Nanobody design against a Hyphomicrobiales short chain dehydrogenase

The surface covered by the binder consists of a helix, a beta strand and the adjoining loops of a short chain dehydrogenase from Hyphomicrobiales. The target sequence may be only one domain of the enzyme, and the binder is a 114-residue nanobody. All structures and binding effects described here are calculated, and none has been measured in a laboratory.

Target sequence: MNRSKPDVALVTGASFGIGLATAKALLNAGYRVFGTNRRANFQNLEGITMLPCDVTDEASVTRLVETVLTEAGSIDLLVNNAARNFAPRSQRS

Starting nanobody: QVQLVETGGGLVQPGGSLRLSCTASGFNSNDGPRTWYRQAPGKQRELVAVILINNGGINYTDSVRGRFTISRDNTKNMVYLQMNSLKPEDTAVYYCNVGIDDSWGQGTQVTVSS

A model of the two together, with the target as the first chain:
């Protein structure tokens, strides 16, 4: 109906395989999409904002969530493709 | 509260088939993806299959492509994973998720015995 901004999705491990495919599909569905890999530096990859994250480091994961919240104000959807066993708590705007 | 209930697991021989089901409740939106993950003993949980509800598509991890099929029933808020040509390396606890928070069900055990 009446939205002032798109829903925000975060896909971890989004540089290839099912993570990349999912991130692209979410873009096509109208989400603002952030993706991660270890060496990203805020580059725009086909509409995906790529952020660095070392999924083995909980501080890196925490900084990732803080970065997305700072940049986009919310995380409405999380797809946790990286091999780590955690996702931060999602927020709704 | 998001609540997730996975069913349909079991013990099968290599080459066999199973159909997993997922009931998800306790949330206000049907717009997000529906996903299946699995976790084998001693390994980290991995994403297996994704279906986007409204405007997306279906994706699989490479090791299951062509053997597994994710589907859903929009009228019943159910998600399924049809698993064919099962291999011992598919042995794992399978979990569904809706991408809203980090809530998880107990999962359903799939064991493919040699």
């Amino acid at each position: 109906m009446n939205r002032s901004k798109p829903d925000v999705a975060l896909v971890t491990g989004a540089s290839f395989g099912i993570g990349l495919a999912t991130a692209k599909a979410l873009l096509n569905a109208g989400y603002r999409v952030f993706g991660t890999n270890r060496r990203a530096n805020f580059q725009n990859l086909e509409g995906i904002t790529m952020l660095p994250c070392d999924v083995t480091d909980e501080a890196s994961v925490t900084r990732l969530v803080e970065t997305v919240l700072t940049e986009a104000g919310s995380i409405d959807l999380l797809v946790n493709n990286a091999a780590r066993n955690f996702a931060p708590r999602s927020q709704r705007s | 509260q998001v609540q997730l209930v996975e069913t349909g697991g079991g013990l099968v021989q290599p080459g066999g088939s199973l159909r997993l089901s997922c009931t998800a409740s306790g949330f206000n939106s049907n717009d997000g993806p529906r996903t299946w993950y699995r976790q084998a003993p001693g390994k980290q949980r991995e994403l297996v299959a994704v279906i986007l509800i409204n405007n997306g598509g279906i994706n699989y991890t490479d090791s299951v492509r062509g053997r597994f099929t994710i589907s859903r029933d929009n009228t019943k808020n159910m998600v399924y994973l049809q698993m064919n040509s099962l291999k011992p390396e598919d042995t794992a606890v399978y979990y569904c998720n809706v991408g809203i928070d980090d809530s998880w069900g107990q999962g359903t055990q799939v064991t493919v015995s040699s």

Residues are numbered sequentially along each chain, not by an antibody scheme. All mutations are in the nanobody, and each design is built on the best design so far and compared with it.

1. P33L/D102S changes Pro33 in CDR1 and Asp102 in CDR3. Neither has contacts to describe, because the starting nanobody cannot be placed reliably on the target. Predicted binding is improved, and both mutations are carried forward. Leu33 rests against the target's Leu26 and Val79, while Ser102 only grazes its Pro88. Leucine plausibly supplies a hydrophobic anchor between helix and strand, though the two mutations share the credit.

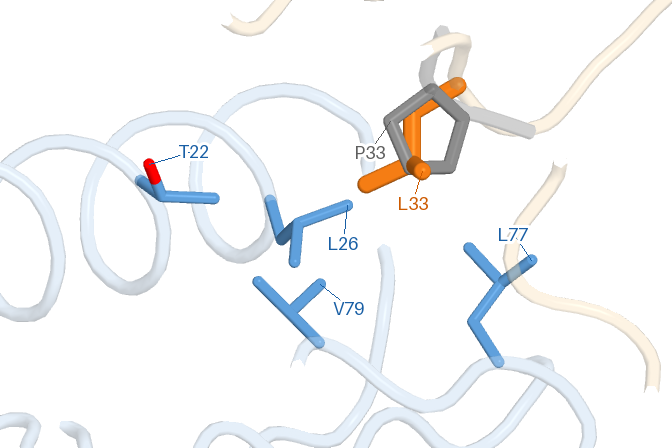
P33L is shown near the target's Thr22, Leu26, Leu77 and Val79, with the old side chain gray, the new one orange and target residues blue. Each close-up shows one of several predicted models, with close polar atoms joined by dashes; a bond that most other predictions lack is treated as absent in the text.

2. N59P/S102K replaces CDR2's Asn59, which lies against Ile18 and Ala21 of the target helix, and Ser102, which brushes the target's Pro88. The calculation strongly disfavors the pair. No reliable binding position remains, and this design alone cannot tell whether the rigid proline, the long charged lysine or both are responsible.

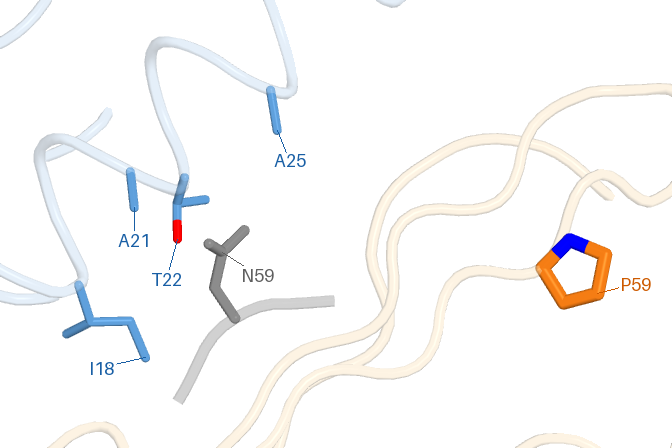
N59P is overlaid on the earlier design's pose, near the target's Ile18, Ala21, Thr22 and Ala25.

3. N59P on its own alters the nanobody residue that meets the target's Ile18 and Ala21. This design is predicted to bind far worse, and its placement is uncertain, so proline suffices for a large loss. It lacks a backbone NH and restricts backbone angles, which may distort this stretch of CDR2 where it faces the helix.

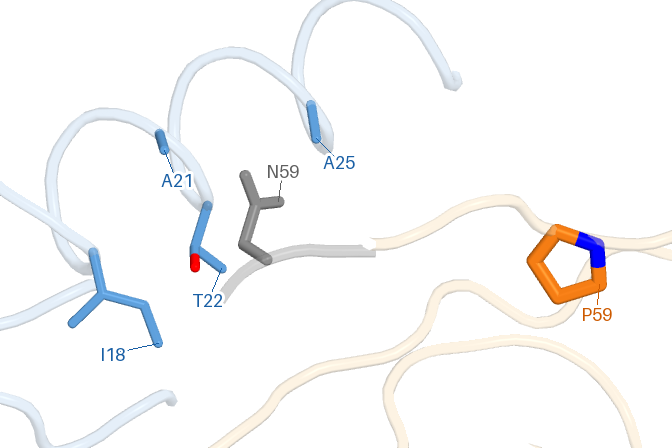
The single mutation N59P is laid onto the earlier pose beside the target's Ile18, Ala21, Thr22 and Ala25.

4. S102N puts an amide in place of the CDR3 serine that makes glancing contact with the target's Pro88. Predicted binding is reduced, and the model no longer settles on a dependable pose. So light a contact does not explain the loss, although the loop may prefer a smaller residue here.

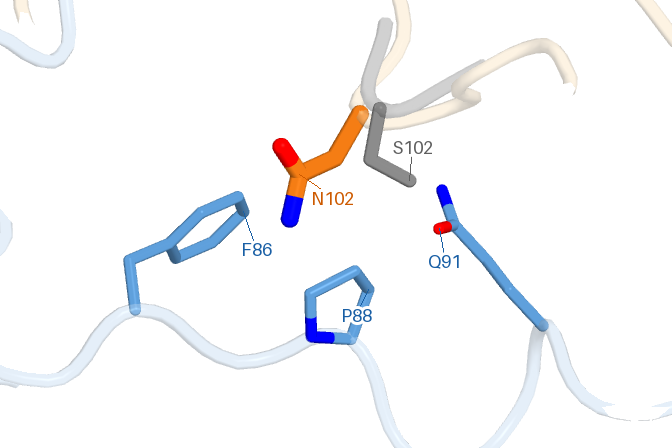
S102N is shown with the target's Phe86, Pro88 and Gln91.

5. N55S/D101P changes CDR2's Asn55, which lightly touches the target's Ala25 and Ala29, and CDR3's Asp101, which has no consistent contact. Predicted binding is essentially unchanged, and the pair is not kept. Ser55 just reaches the target's Ala29, Pro101 leans on its Leu78, and the nanobody's Ile100 gains contact with Asp76 and Leu77. Meanwhile CDR1 loses its hydrogen bond to the target's Tyr31, its packing on Leu26 and a like-charge approach to Asp7. The gains along the strand appear to offset the losses in CDR1.

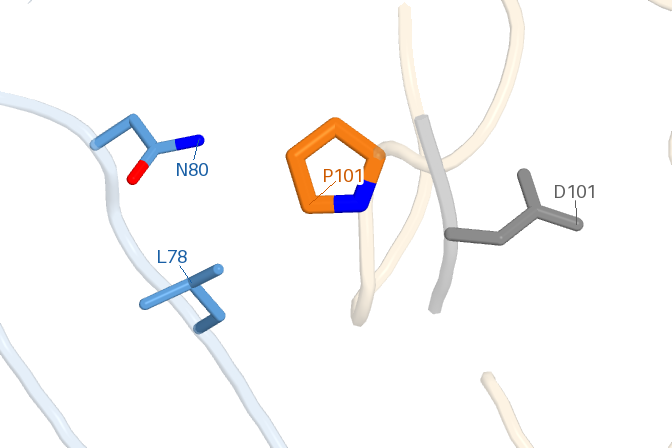
D101P is shown near the target's Leu78 and Asn80, with the old binder laid onto the new pose.

6. N54Y/D101N replaces Asn54 of CDR2, in faint contact with the target's Ala29 and Tyr31, and Asp101, which has no regular partner. The pair is predicted to diminish binding sharply. No trustworthy pose emerges. A bulky ring may fit poorly at the end of the target helix, but its effect cannot be separated from that of Asn101.

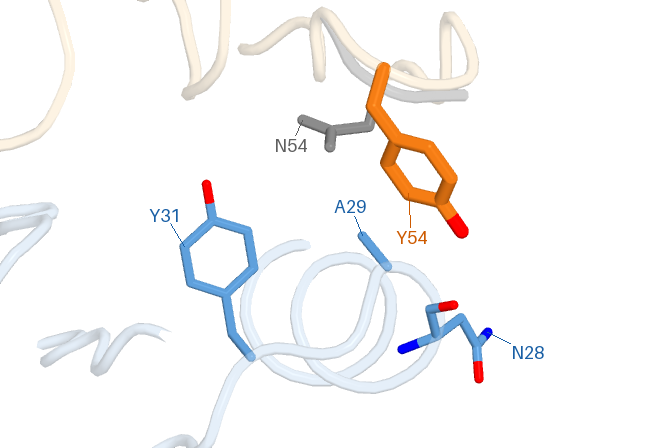
N54Y is overlaid on the earlier pose, next to the target's Asn28, Ala29 and Tyr31.

7. D31G/L52F changes the nanobody's Asp31, which sits near the like-charged Asp7 of the target, and its Leu52, which presses on the target's Ala25 and Leu26. Predicted binding is greatly reduced, with no well-defined complex. Any relief of charge repulsion is evidently not enough. Phenylalanine may be too large for the helix surface, or glycine may make CDR1 too flexible.

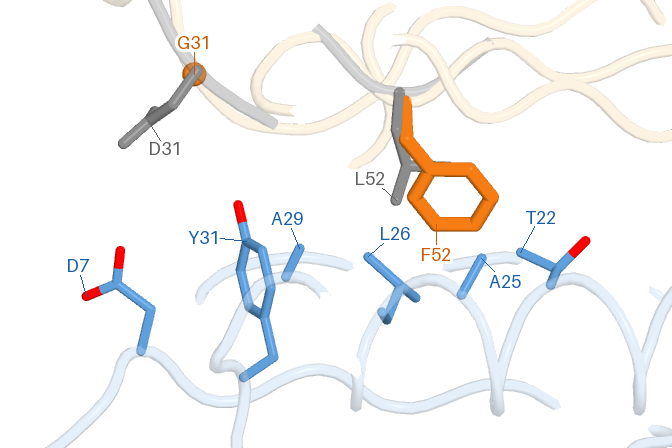
L52F and D31G are laid onto the earlier pose with the target's Asp7, Thr22, Ala25, Leu26, Ala29 and Tyr31.

8. D31T/G32N alters two neighbors in CDR1: Asp31, close to the target's Asp7, and Gly32, whose backbone hydrogen-bonds to the target's Tyr31. This combination is heavily disfavored by the calculation, and the nanobody cannot be docked with certainty. A side chain at position 32 might disturb the backbone shape behind that bond, though threonine could also contribute.

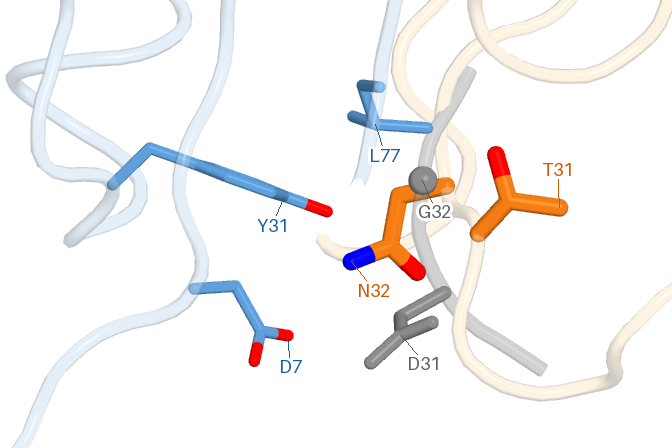
D31T and G32N are overlaid on the earlier pose near the target's Asp7, Tyr31 and Leu77.

9. G99V adds a side chain to CDR3's Gly99, which forms a backbone-to-backbone hydrogen bond with Leu78 of the target strand. The variant is predicted to bind much worse and has no dependable pose. Valine branches right next to the backbone and may crowd the close approach that this bond requires.

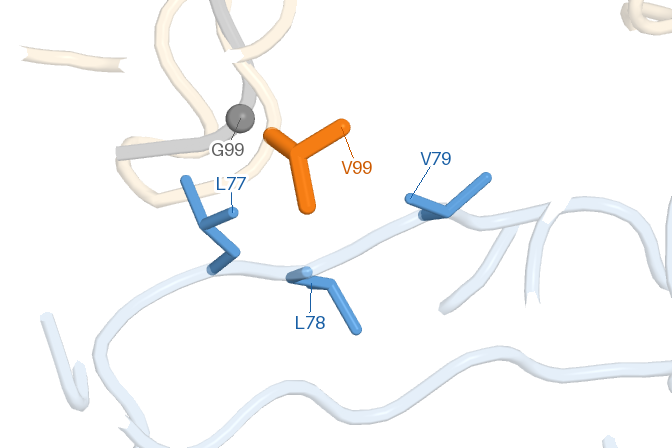
G99V is laid onto the earlier pose beside the target's Leu77, Leu78 and Val79.

10. G99D places an acid at the same glycine, the backbone partner of the target's Leu78. Predicted binding is reduced, though less severely than with valine. The placement is again uncertain. A likely cost is bringing a charged carboxylate against a largely hydrophobic strand.

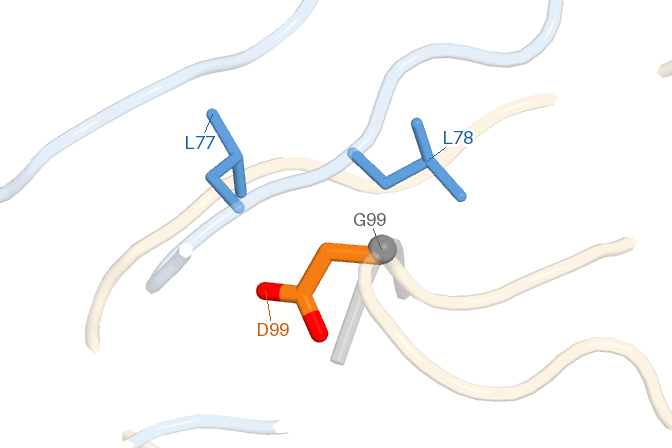
G99D is shown with the target's Leu77 and Leu78.

11. S102K, now alone, replaces the CDR3 serine that skims the target's Pro88. The mutation is predicted to diminish binding greatly, and no convincing pose is found. Each half of design 2 is therefore damaging by itself in the model. The results for asparagine and lysine both suggest a preference for a small residue at 102, although the contacts do not show why.

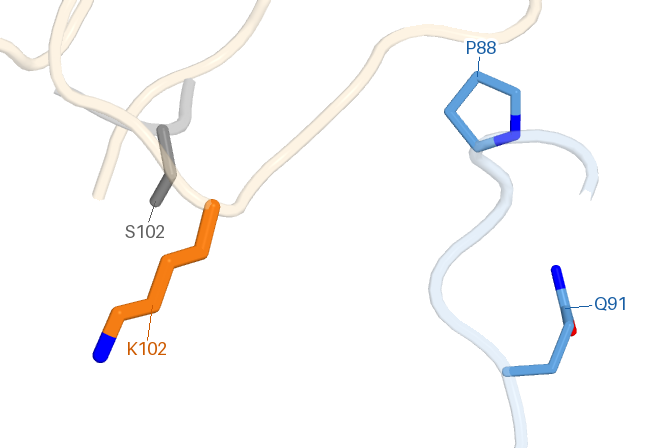
S102K is shown near the target's Pro88 and Gln91.

12. D31I/G99N changes the nanobody's Asp31, near the target's Asp7, and Gly99, bonded to the backbone of the target's Leu78. Predicted binding stays about the same, so neither mutation is retained. Ile31 lightly touches the target's Asp7 and Tyr31. Asn99 preserves the backbone bond and adds another hydrogen bond to the Leu78 backbone. Glycine is thus not essential, at least alongside Ile31, perhaps because asparagine has neither valine's early branch nor aspartate's charge.

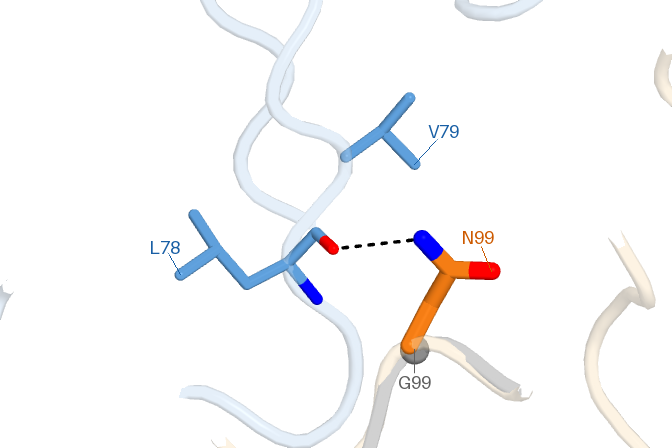
G99N is shown beside the target's Leu78 and Val79.

13. L52I swaps CDR2's Leu52, which rests on the target's Ala25 and Leu26, for its isomer. The calculation favors the change, and it joins the best design so far. Ile52 touches the same two residues, so no new partner explains the gain. Its shape may fit the helix more snugly, or its branching may steady the nanobody's backbone.

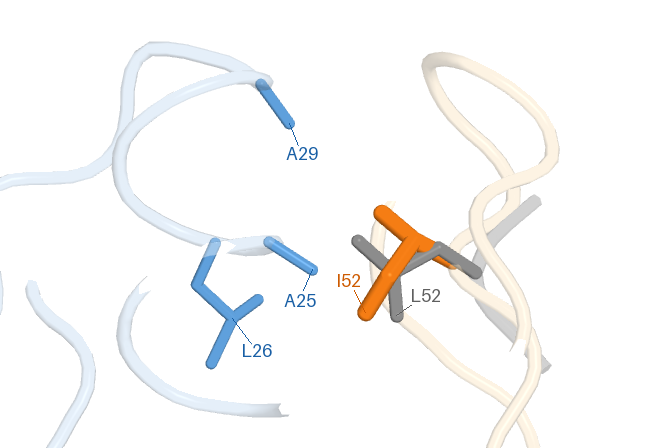
L52I is shown with the target's Ala25, Leu26 and Ala29.

14. N54R/I100D replaces Asn54, which by now lies against the target's Ala29 and hydrogen-bonds to its Tyr31, and CDR3's Ile100, which has no lasting contact. The design is predicted to bind better, and both mutations are kept. Arg54 forms a salt bridge with the target's Asp7, hydrogen-bonds to the Ala29 backbone and lies along Ala29 and Tyr31. Asp100 finds no steady partner. Elsewhere, the nanobody's Asp31 gains a hydrogen bond to the target's Tyr31 and Asn55 settles against Ala29, while framework Tyr37 loses its packing on the target's Asn80. Arginine's reach and charge offer the likeliest explanation, although it is not tested alone.

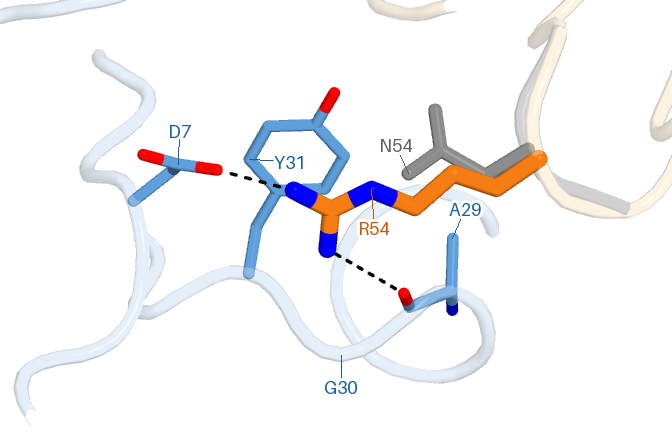
N54R is shown with the target's Asp7, Ala29, Gly30 and Tyr31.

15. G57I/N59T changes two CDR2 residues: Gly57, which has no stable contact, and Asn59, which touches the target's Ala21. The pair is predicted to boost binding and is carried forward. Ile57 covers the target's Ala25 and Asn28, while Thr59 keeps the Ala21 contact and hydrogen-bonds to Thr22. The nanobody's Leu47 also meets the target's Val79 and Asn55 bonds to its Asn28, though Asp31 loses its bond to the target's Tyr31. Fuller coverage of the helix probably accounts for the gain, which cannot be assigned to either mutation alone.

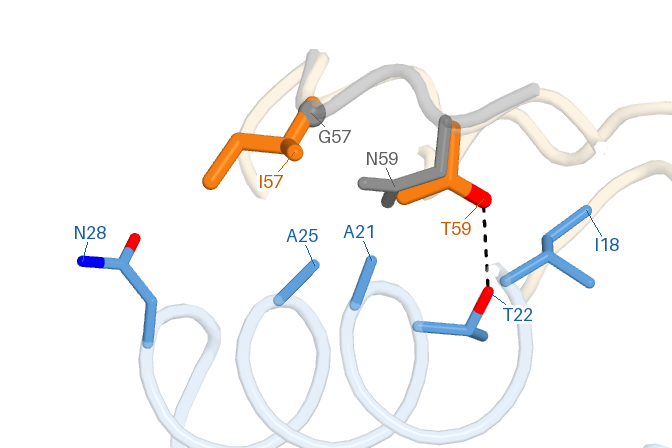
N59T and G57I are shown with the target's Ile18, Ala21, Thr22, Ala25 and Asn28.

16. R54Y/D101F replaces Arg54, with its salt bridge to the target's Asp7 and its contacts to Ala29 and Tyr31, and Asp101, which now leans on the target's Leu78. Predicted binding is far worse, and the pair is dropped. The nanobody adopts a different pose. Tyr54 lies against the target's Arg3, while Phe101 contacts its Ile18, Val79 and Asn81 and bonds backbone to backbone with Asn80. These contacts apparently do not make up for the original arrangement, including the lost salt bridge.

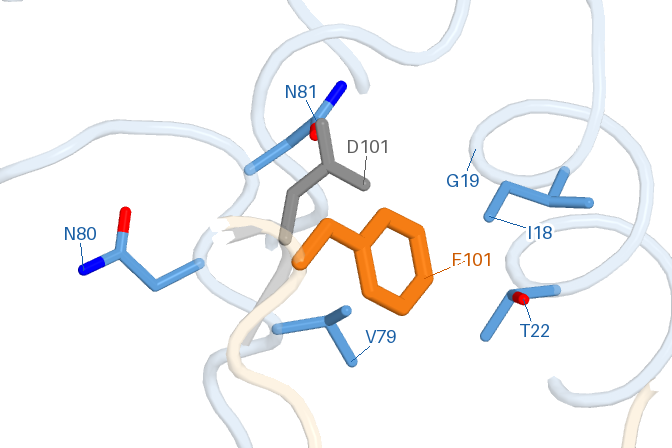
D101F is shown with the target's Ile18, Gly19, Thr22, Val79, Asn80 and Asn81, with the old binder laid onto the new pose.

The best design overall is design 15, which carries P33L/L52I/N54R/G57I/N59T/I100D/D102S. It is predicted to bind far better than the starting nanobody, and its interface is modelled with confidence.

Final nanobody: QVQLVETGGGLVQPGGSLRLSCTASGFNSNDGLRTWYRQAPGKQRELVAVIIIRNGIITYTDSVRGRFTISRDNTKNMVYLQMNSLKPEDTAVYYCNVGDDSSWGQGTQVTVSS

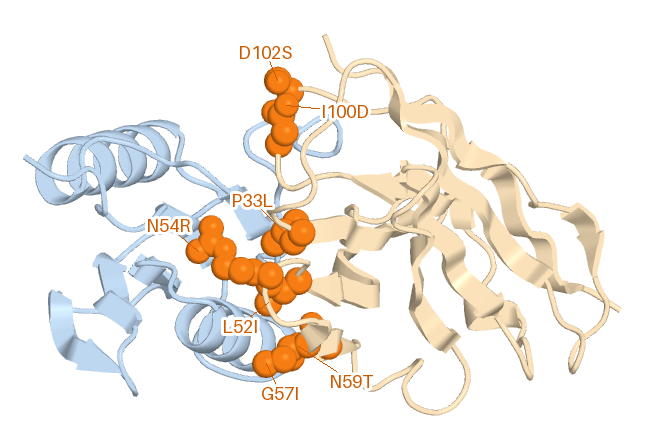
The final complex is shown with the target pale blue, the binder pale orange and the side chains that differ from the start as orange spheres.

Against this target, the predictions favor aliphatic side chains over the helix and strand. The nanobody's Leu33 meets the target's Leu26 and Leu77, Ile52 covers Ala25 and Leu26, and Ile57 covers Ala25 and Asn28. Framework residues extend the patch, with Leu47 against the target's Ile18, Val79 and Asn81, and Thr61 against Ile18.

Polar partners complete the modelled interface. The favored design has a long, positive side chain at 54 for the target's Asp7, and hydrogen-bonding residues at 55 and 59 for its Asn28 and Thr22. The backbones of the nanobody's Gly32 and Gly99 bond to the target's Tyr31 and Leu78 respectively, and framework Tyr37 bonds to the backbone of its Asn80. Position 102 fares best as a small serine.

The calculations argue against proline at 59, valine or aspartate at 99, and asparagine or lysine at 102. Aromatic rings at 52, 54 or 101 and asparagine at 32 are also suspect, though they appear only in paired mutations. The nanobody's Asp31 remains near the target's like-charged Asp7, yet no design that replaces it improves predicted binding.